# Reading a minibinder's interface with a Bacillaceae endonuclease

The binder covers a surface of strands, helices and loops on a putative endonuclease from Bacillaceae, where tyrosines and methionines lie among charged side chains and accessible backbone.

Target sequence: MKDAKHYVYMLQCGDGTFYIGYTPDIERRLTMHEKGKGAKYTRGRGPFRLVYKKAFSTKKEAMQAEYMMKKMGRKEKKALVDGNI

Starting binder, 92 residues: MGNLSKKKAAELIELVSIASSPIIMAIENDEAFESAKDDIKLTLLEILEVIAGEKGFKKASKKIEKYASKMDDISKKELKKLAKELIKILNQ

In silico complex, binder last:
């Protein structure tokens, strides 16, 4: 059974900084990042590596997770990456 | 929603809803301001893919293009206006 997905994801940029986003379509969004379609924070900071992805069943849960992850410091973000692989 | 197919109309509603999260985050959270603008711009470009070239959406498309093109230097005041403009798109 297929349900709509709400993805919160984290990219590691070429300079080591982390970017967190929310999208219903992870593949489309990753393609846009690779094509440099973002704004100043990500544009020119490629190559990008997807280092975290989590699907949520509701928009509310995904938006809450995105908010919490954006508030995390670098140490907490790195812990998420290490826990996924 | 004008001449949009049911599928495109549902997608537009979803994308406008998604855009609200990073807009609010940029307005309320200085630490997230620059990264939230990336999310906003990418979502605006996705909205353009749904509405560009569609009858009844020419003015809305131009407004969205303008906001996307100036995202690097956009102010919080302009982001508040963008949020209102996105809601207006749903009423067309």

All structures and binding outcomes here are computed, and none has been checked by experiment. Each mutant is built on and compared with the reference, the best design so far. Mutations are always in the binder, and target residues are marked as such.

## Methionine 25 to phenylalanine, lysine 37 to arginine, aspartate 73 to glutamine

Q: How does this mutant compare with the starting binder?

A: It underperforms in silico and is dropped. In helix 1, Phe25 keeps methionine's packing against target Tyr67 and Lys70 but loses target Glu66, perhaps because a ring is less adaptable. Arg37 only grazes the target, and position 73 stays unengaged.

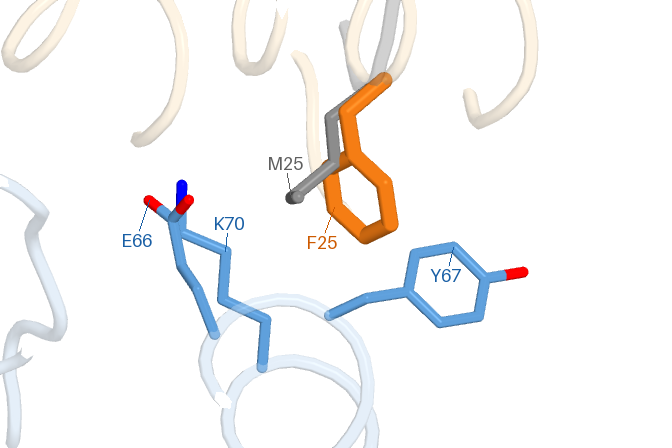
Methionine 25 to phenylalanine beside target Glu66, Tyr67 and Lys70, with the old side chain gray, the new orange and the target blue. The close-ups each come from a single predicted structure, whose polar contacts are dashed; the text counts only contacts that most of the models share.

## Isoleucine 18 to phenylalanine, serine 35 to tryptophan, threonine 43 to glutamine

Q: What do larger side chains in helices 1 and 2 do?

A: They are predicted to weaken binding, so the reference stays. Phe18 adds contacts with target His6 and Thr23, but the binder shifts. Trp35 lies against the target's Met63 to Lys70 stretch, away from serine's partners, target Tyr19 and Tyr41. Gln43 loses the hydrogen bond to target Arg29. The combined bulk may displace the binder.

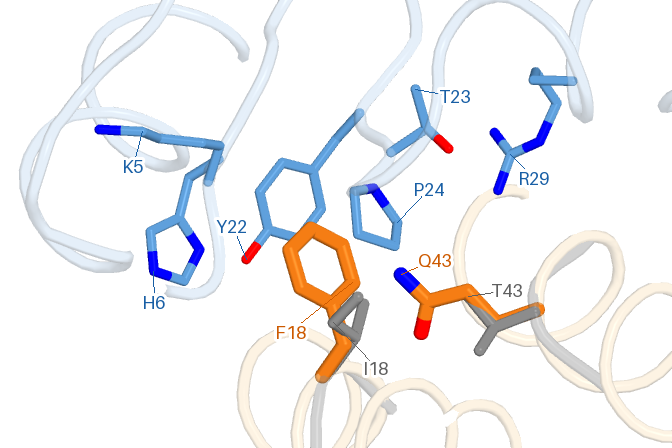
Isoleucine 18 to phenylalanine and threonine 43 to glutamine near target Tyr22, Pro24 and Arg29, with the old binder laid onto the new pose.

## Aspartate 38 to tyrosine

Q: How does a ring fare here in helix 2?

A: It underperforms badly in silico, yields no reliable pose and is discarded. Asp38 hydrogen-bonds to the backbone of target Ala39, Tyr41 and Thr42. A bulky tyrosine probably cannot replace a compact carboxylate there.

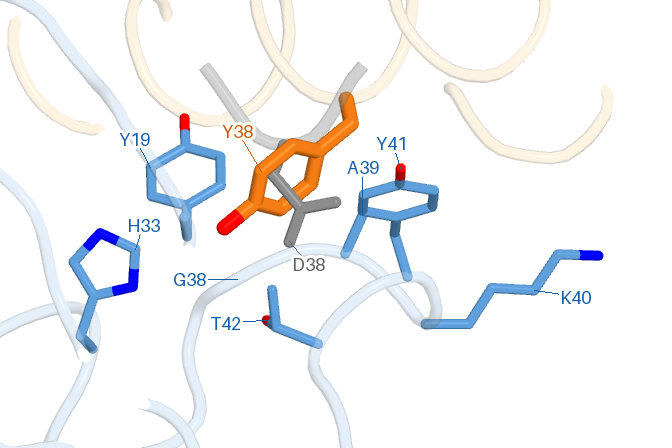
Aspartate 38 to tyrosine beside target Tyr19, Ala39, Tyr41 and Thr42.

## Serine 61 to leucine

Q: What follows from this helix 3 mutation?

A: Predicted binding is essentially unchanged, and serine stays. Neither residue makes lasting contact with the target.

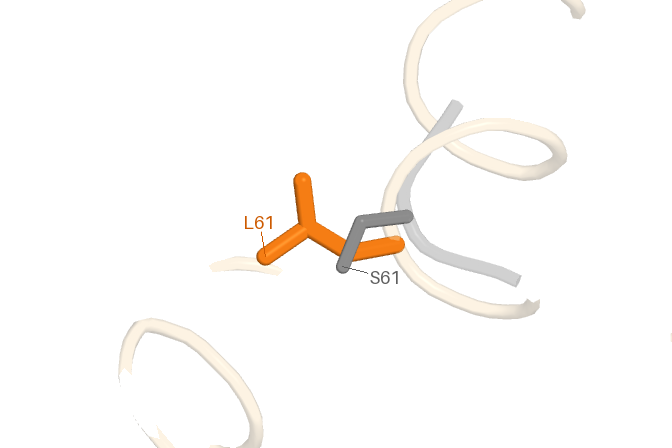
Serine 61 to leucine, with no target residue close enough to draw.

## Serine 21 to methionine, aspartate 39 to lysine, threonine 43 to tyrosine

Q: How does this trio perform?

A: It is predicted to weaken binding greatly and is rejected. In the reference, Ser21 hydrogen-bonds to target Glu66, Thr43 does so to target Arg29, and Asp39 forms salt bridges with target Arg29 and Lys70. Charge reversal or crowding could be responsible, but the mutant has no dependable pose to inspect.

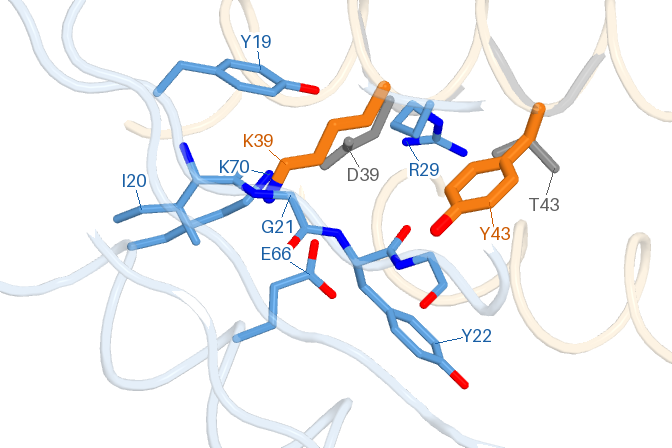
Aspartate 39 to lysine and threonine 43 to tyrosine, laid onto the earlier pose near target Tyr19, Arg29 and Lys70.

## Glutamate 14 to glutamine

Q: What happens when this helix 1 residue loses its charge?

A: The mutant outperforms in silico and becomes the reference. Gln14 still rests on target Pro24 and adds a hydrogen bond to the backbone of target Lys5. An amide can donate hydrogen bonds as a carboxylate cannot, which may explain the gain.

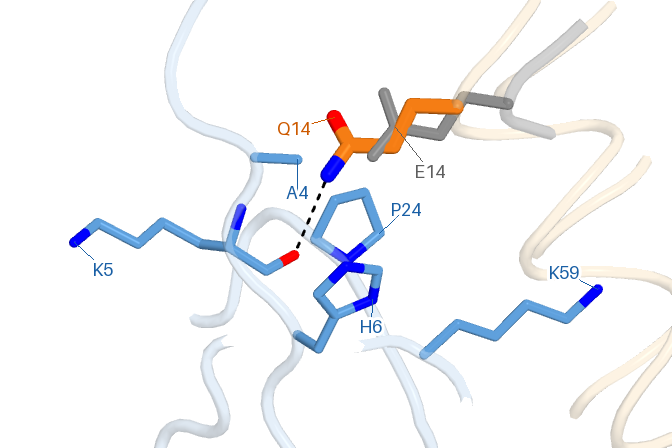
Glutamate 14 to glutamine near target Lys5 and Pro24.

## Glutamate 46 to aspartate

Q: What does shortening this helix 2 acid do?

A: It is predicted to weaken binding sharply, so glutamate stays. Salt bridges to target Arg28 and Arg29 survive, but packing on target Met32 goes, and Ser21 and Met25 lose target Glu66. In this background, the shorter reach may strain the wider fit.

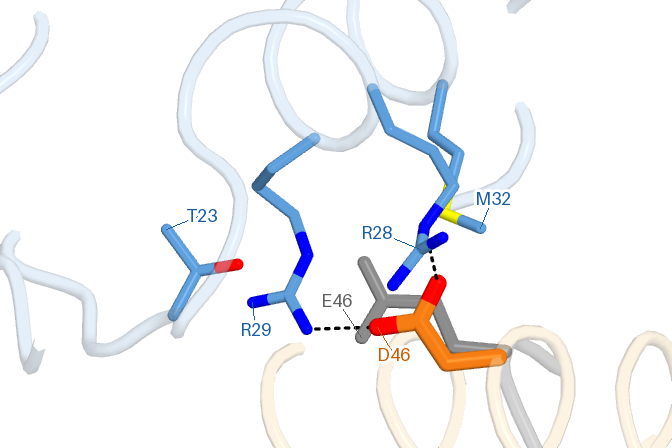
Glutamate 46 to aspartate beside target Arg28, Arg29 and Met32.

## Lysine 41 to alanine

Q: How does trimming this helix 2 side chain turn out?

A: The mutant underperforms by a wide margin in silico and is set aside. Lys41 packs against target Gly38 and Ala39 and hydrogen-bonds to the former's backbone. Alanine does neither, the binder shifts, and Gln14 loses its contacts. Lysine seems to steady this pose despite the nearby positive charge of target Arg43.

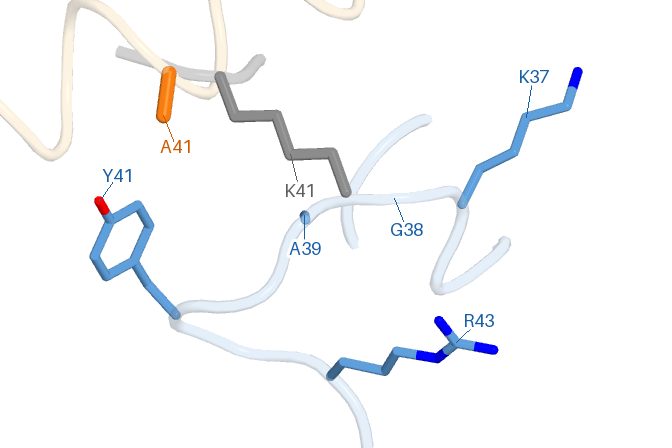
Lysine 41 to alanine near target Gly38, Ala39 and Arg43.

## Isoleucine 18 to methionine, glutamate 46 to aspartate, glutamate 49 to valine

Q: How do these mutations fare together?

A: They underperform in silico and are not kept. Met18 adds contact with target Thr23, while Val49 merely brushes target Arg28. Asp46 again misses target Met32, and Met25 again loses target Glu66, so the shorter acid is a plausible cause.

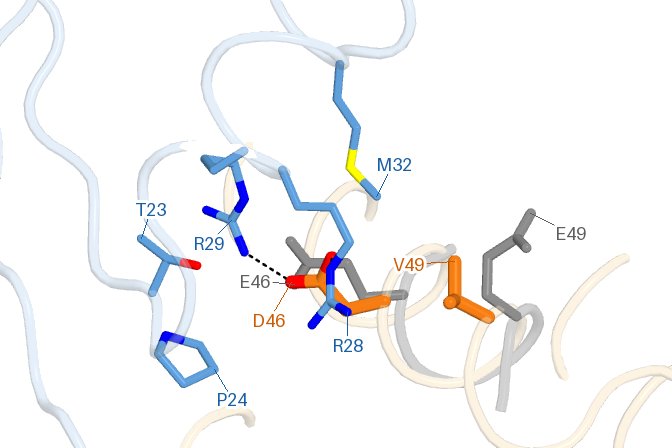
Glutamate 46 to aspartate and glutamate 49 to valine near target Arg28, Arg29 and Met32.

## Asparagine 29 to arginine

Q: What does arginine do in this binder loop?

A: It is predicted to weaken binding, and asparagine remains. Where Asn29 skims target Lys71, Arg29 packs against and hydrogen-bonds to target Tyr67. However, Glu34 loses target Tyr41, and that trade may be unfavorable.

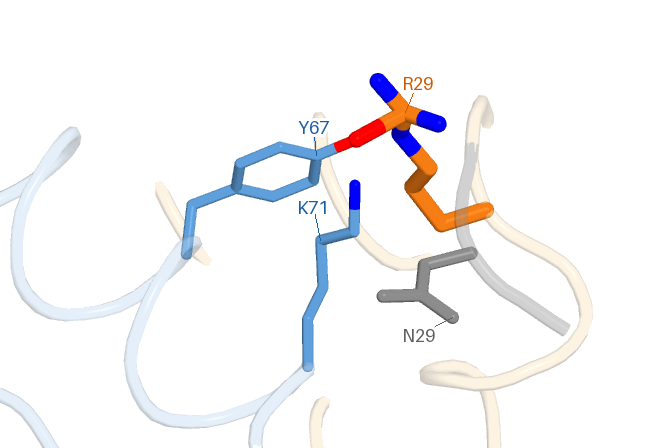
Asparagine 29 to arginine near target Tyr67 and Lys71.

## Glutamate 34 to arginine

Q: What comes of reversing this charge in helix 2?

A: The mutant underperforms severely in silico and is dropped. Packing on target Tyr41 disappears, the binder moves, and helix 1 loses contacts with target Lys5, Pro24 and Lys59. Added positive charge may suit this basic surface poorly.

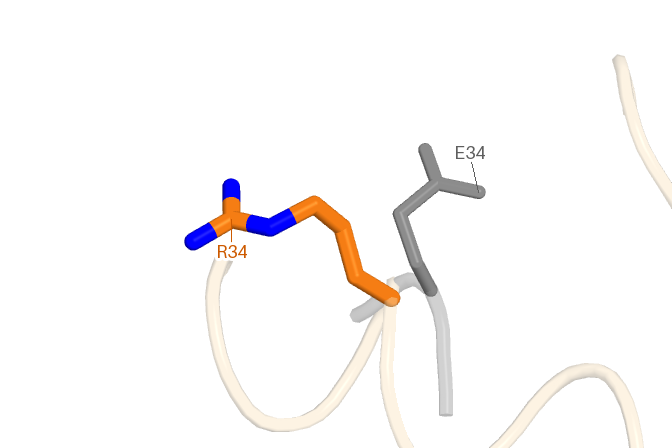
Glutamate 34 to arginine, with the old binder laid onto the new pose and no target residue close enough to draw.

## Proline 22 to phenylalanine, lysine 41 to alanine, glutamate 46 to aspartate

Q: What does this combination do?

A: It is predicted to strengthen binding, and all three mutations enter the reference. Pro22 had no lasting contact, whereas Phe22 packs against target Tyr22, Met63 and Glu66. Ala41 and Asp46 give up the same contacts as when each fared badly alone. New aromatic packing, or removing proline from helix 1, may compensate, but Phe22 is never tested by itself.

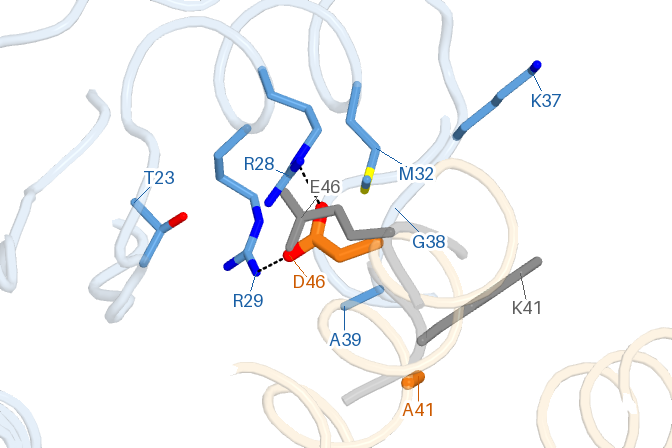
Glutamate 46 to aspartate and lysine 41 to alanine near target Arg28, Arg29, Gly38 and Ala39.

## Isoleucine 18 to methionine

Q: How does this mutation fare alone on the current reference?

A: It outperforms in silico and is carried forward. Met18 touches the same target residues, Tyr22 and Pro24. Elsewhere, Gln14 regains its hydrogen bond to target Lys5, lost in the preceding mutant, and Asp38 gains one to the backbone of target Tyr41. A flexible, unbranched chain may let the binder settle better.

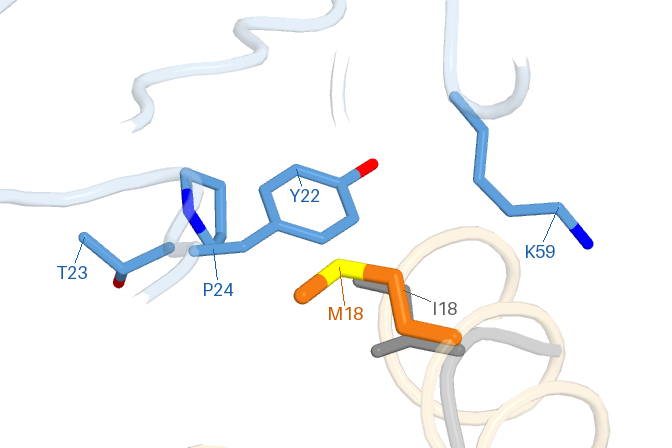
Isoleucine 18 to methionine beside target Tyr22 and Pro24.

## Aspartate 38 to glutamate

Q: What does a longer acid do here?

A: It is predicted to weaken binding substantially, so aspartate stays. Backbone hydrogen bonds to target Lys40 and Tyr41 vanish, as does the salt bridge from Asp72 to target Arg43. With charge unchanged, length appears decisive.

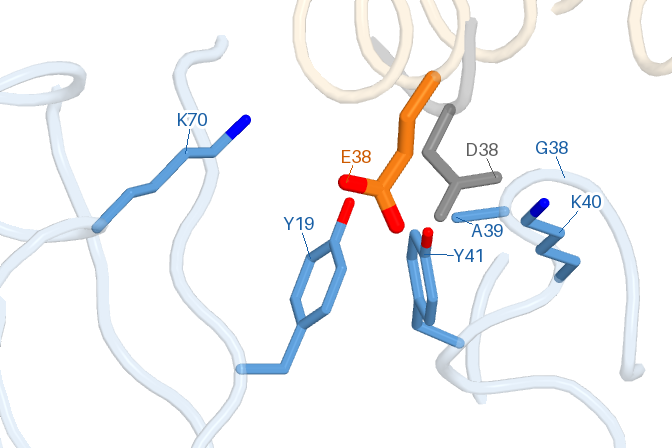
Aspartate 38 to glutamate beside target Ala39, Lys40 and Tyr41.

## Glutamate 31 to aspartate

Q: How does shortening this helix 2 residue compare?

A: The mutant performs about equally in silico and is not adopted. A glancing contact with target Tyr67 gives way to a salt bridge with target Lys71. The contacts do not explain why this brings no gain.

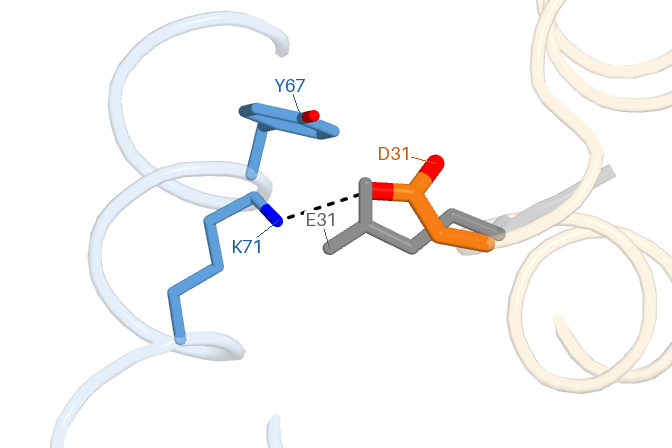
Glutamate 31 to aspartate near target Tyr67 and Lys71.

## Aspartate 38 to alanine, alanine 41 to glutamate, aspartate 72 to asparagine

Q: What results from rearranging these charges?

A: The mutant underperforms heavily in silico, leaving the reference unchanged. Glu41 gains a salt bridge to target Arg43 and a backbone hydrogen bond to target Lys40. But Asn72, in a loop, loses its bridge to that arginine, and Ala38 loses aspartate's hydrogen bonds. The latter loss probably matters, given the other mutants at 38.

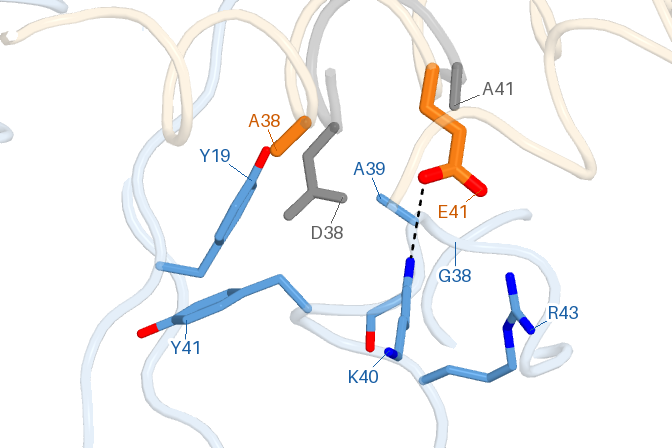
Aspartate 38 to alanine and alanine 41 to glutamate near target Ala39, Lys40 and Arg43.

## The best design

The best design carries Gln14, Met18, Phe22, Ala41 and Asp46. It far outperforms the start in silico, with a confidently predicted interface.

Final sequence: MGNLSKKKAAELIQLVSMASSFIIMAIENDEAFESAKDDIALTLLDILEVIAGEKGFKKASKKIEKYASKMDDISKKELKKLAKELIKILNQ

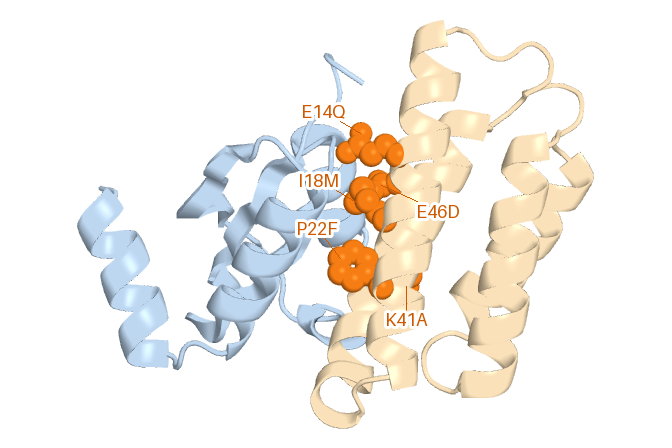
The whole final complex, with the target pale blue, the binder pale orange and the changed side chains as orange spheres.

## What this target wants

In helix 1, the predictions favor an amide at 14 for the backbone of target Lys5 and flexible methionine at 18 against target Tyr22 and Pro24. Phenylalanine at 22, reaching target Met63, belongs to a favored combination.

In helix 2, they most clearly favor aspartate at 38, which fits the target loop's backbone. Acids at 39 and 46, with Glu11 and Asp72 elsewhere, pair with the target's lysine and arginines. Leu42 and Leu45 pack around target Met32, though neither is varied.

The predictions argue against replacing Asp38, placing arginine at 29 or 34, or enlarging several interface residues at once. Ala41 and Asp46 are favored only together with Phe22, so a mutation's value can depend on the rest of the binder.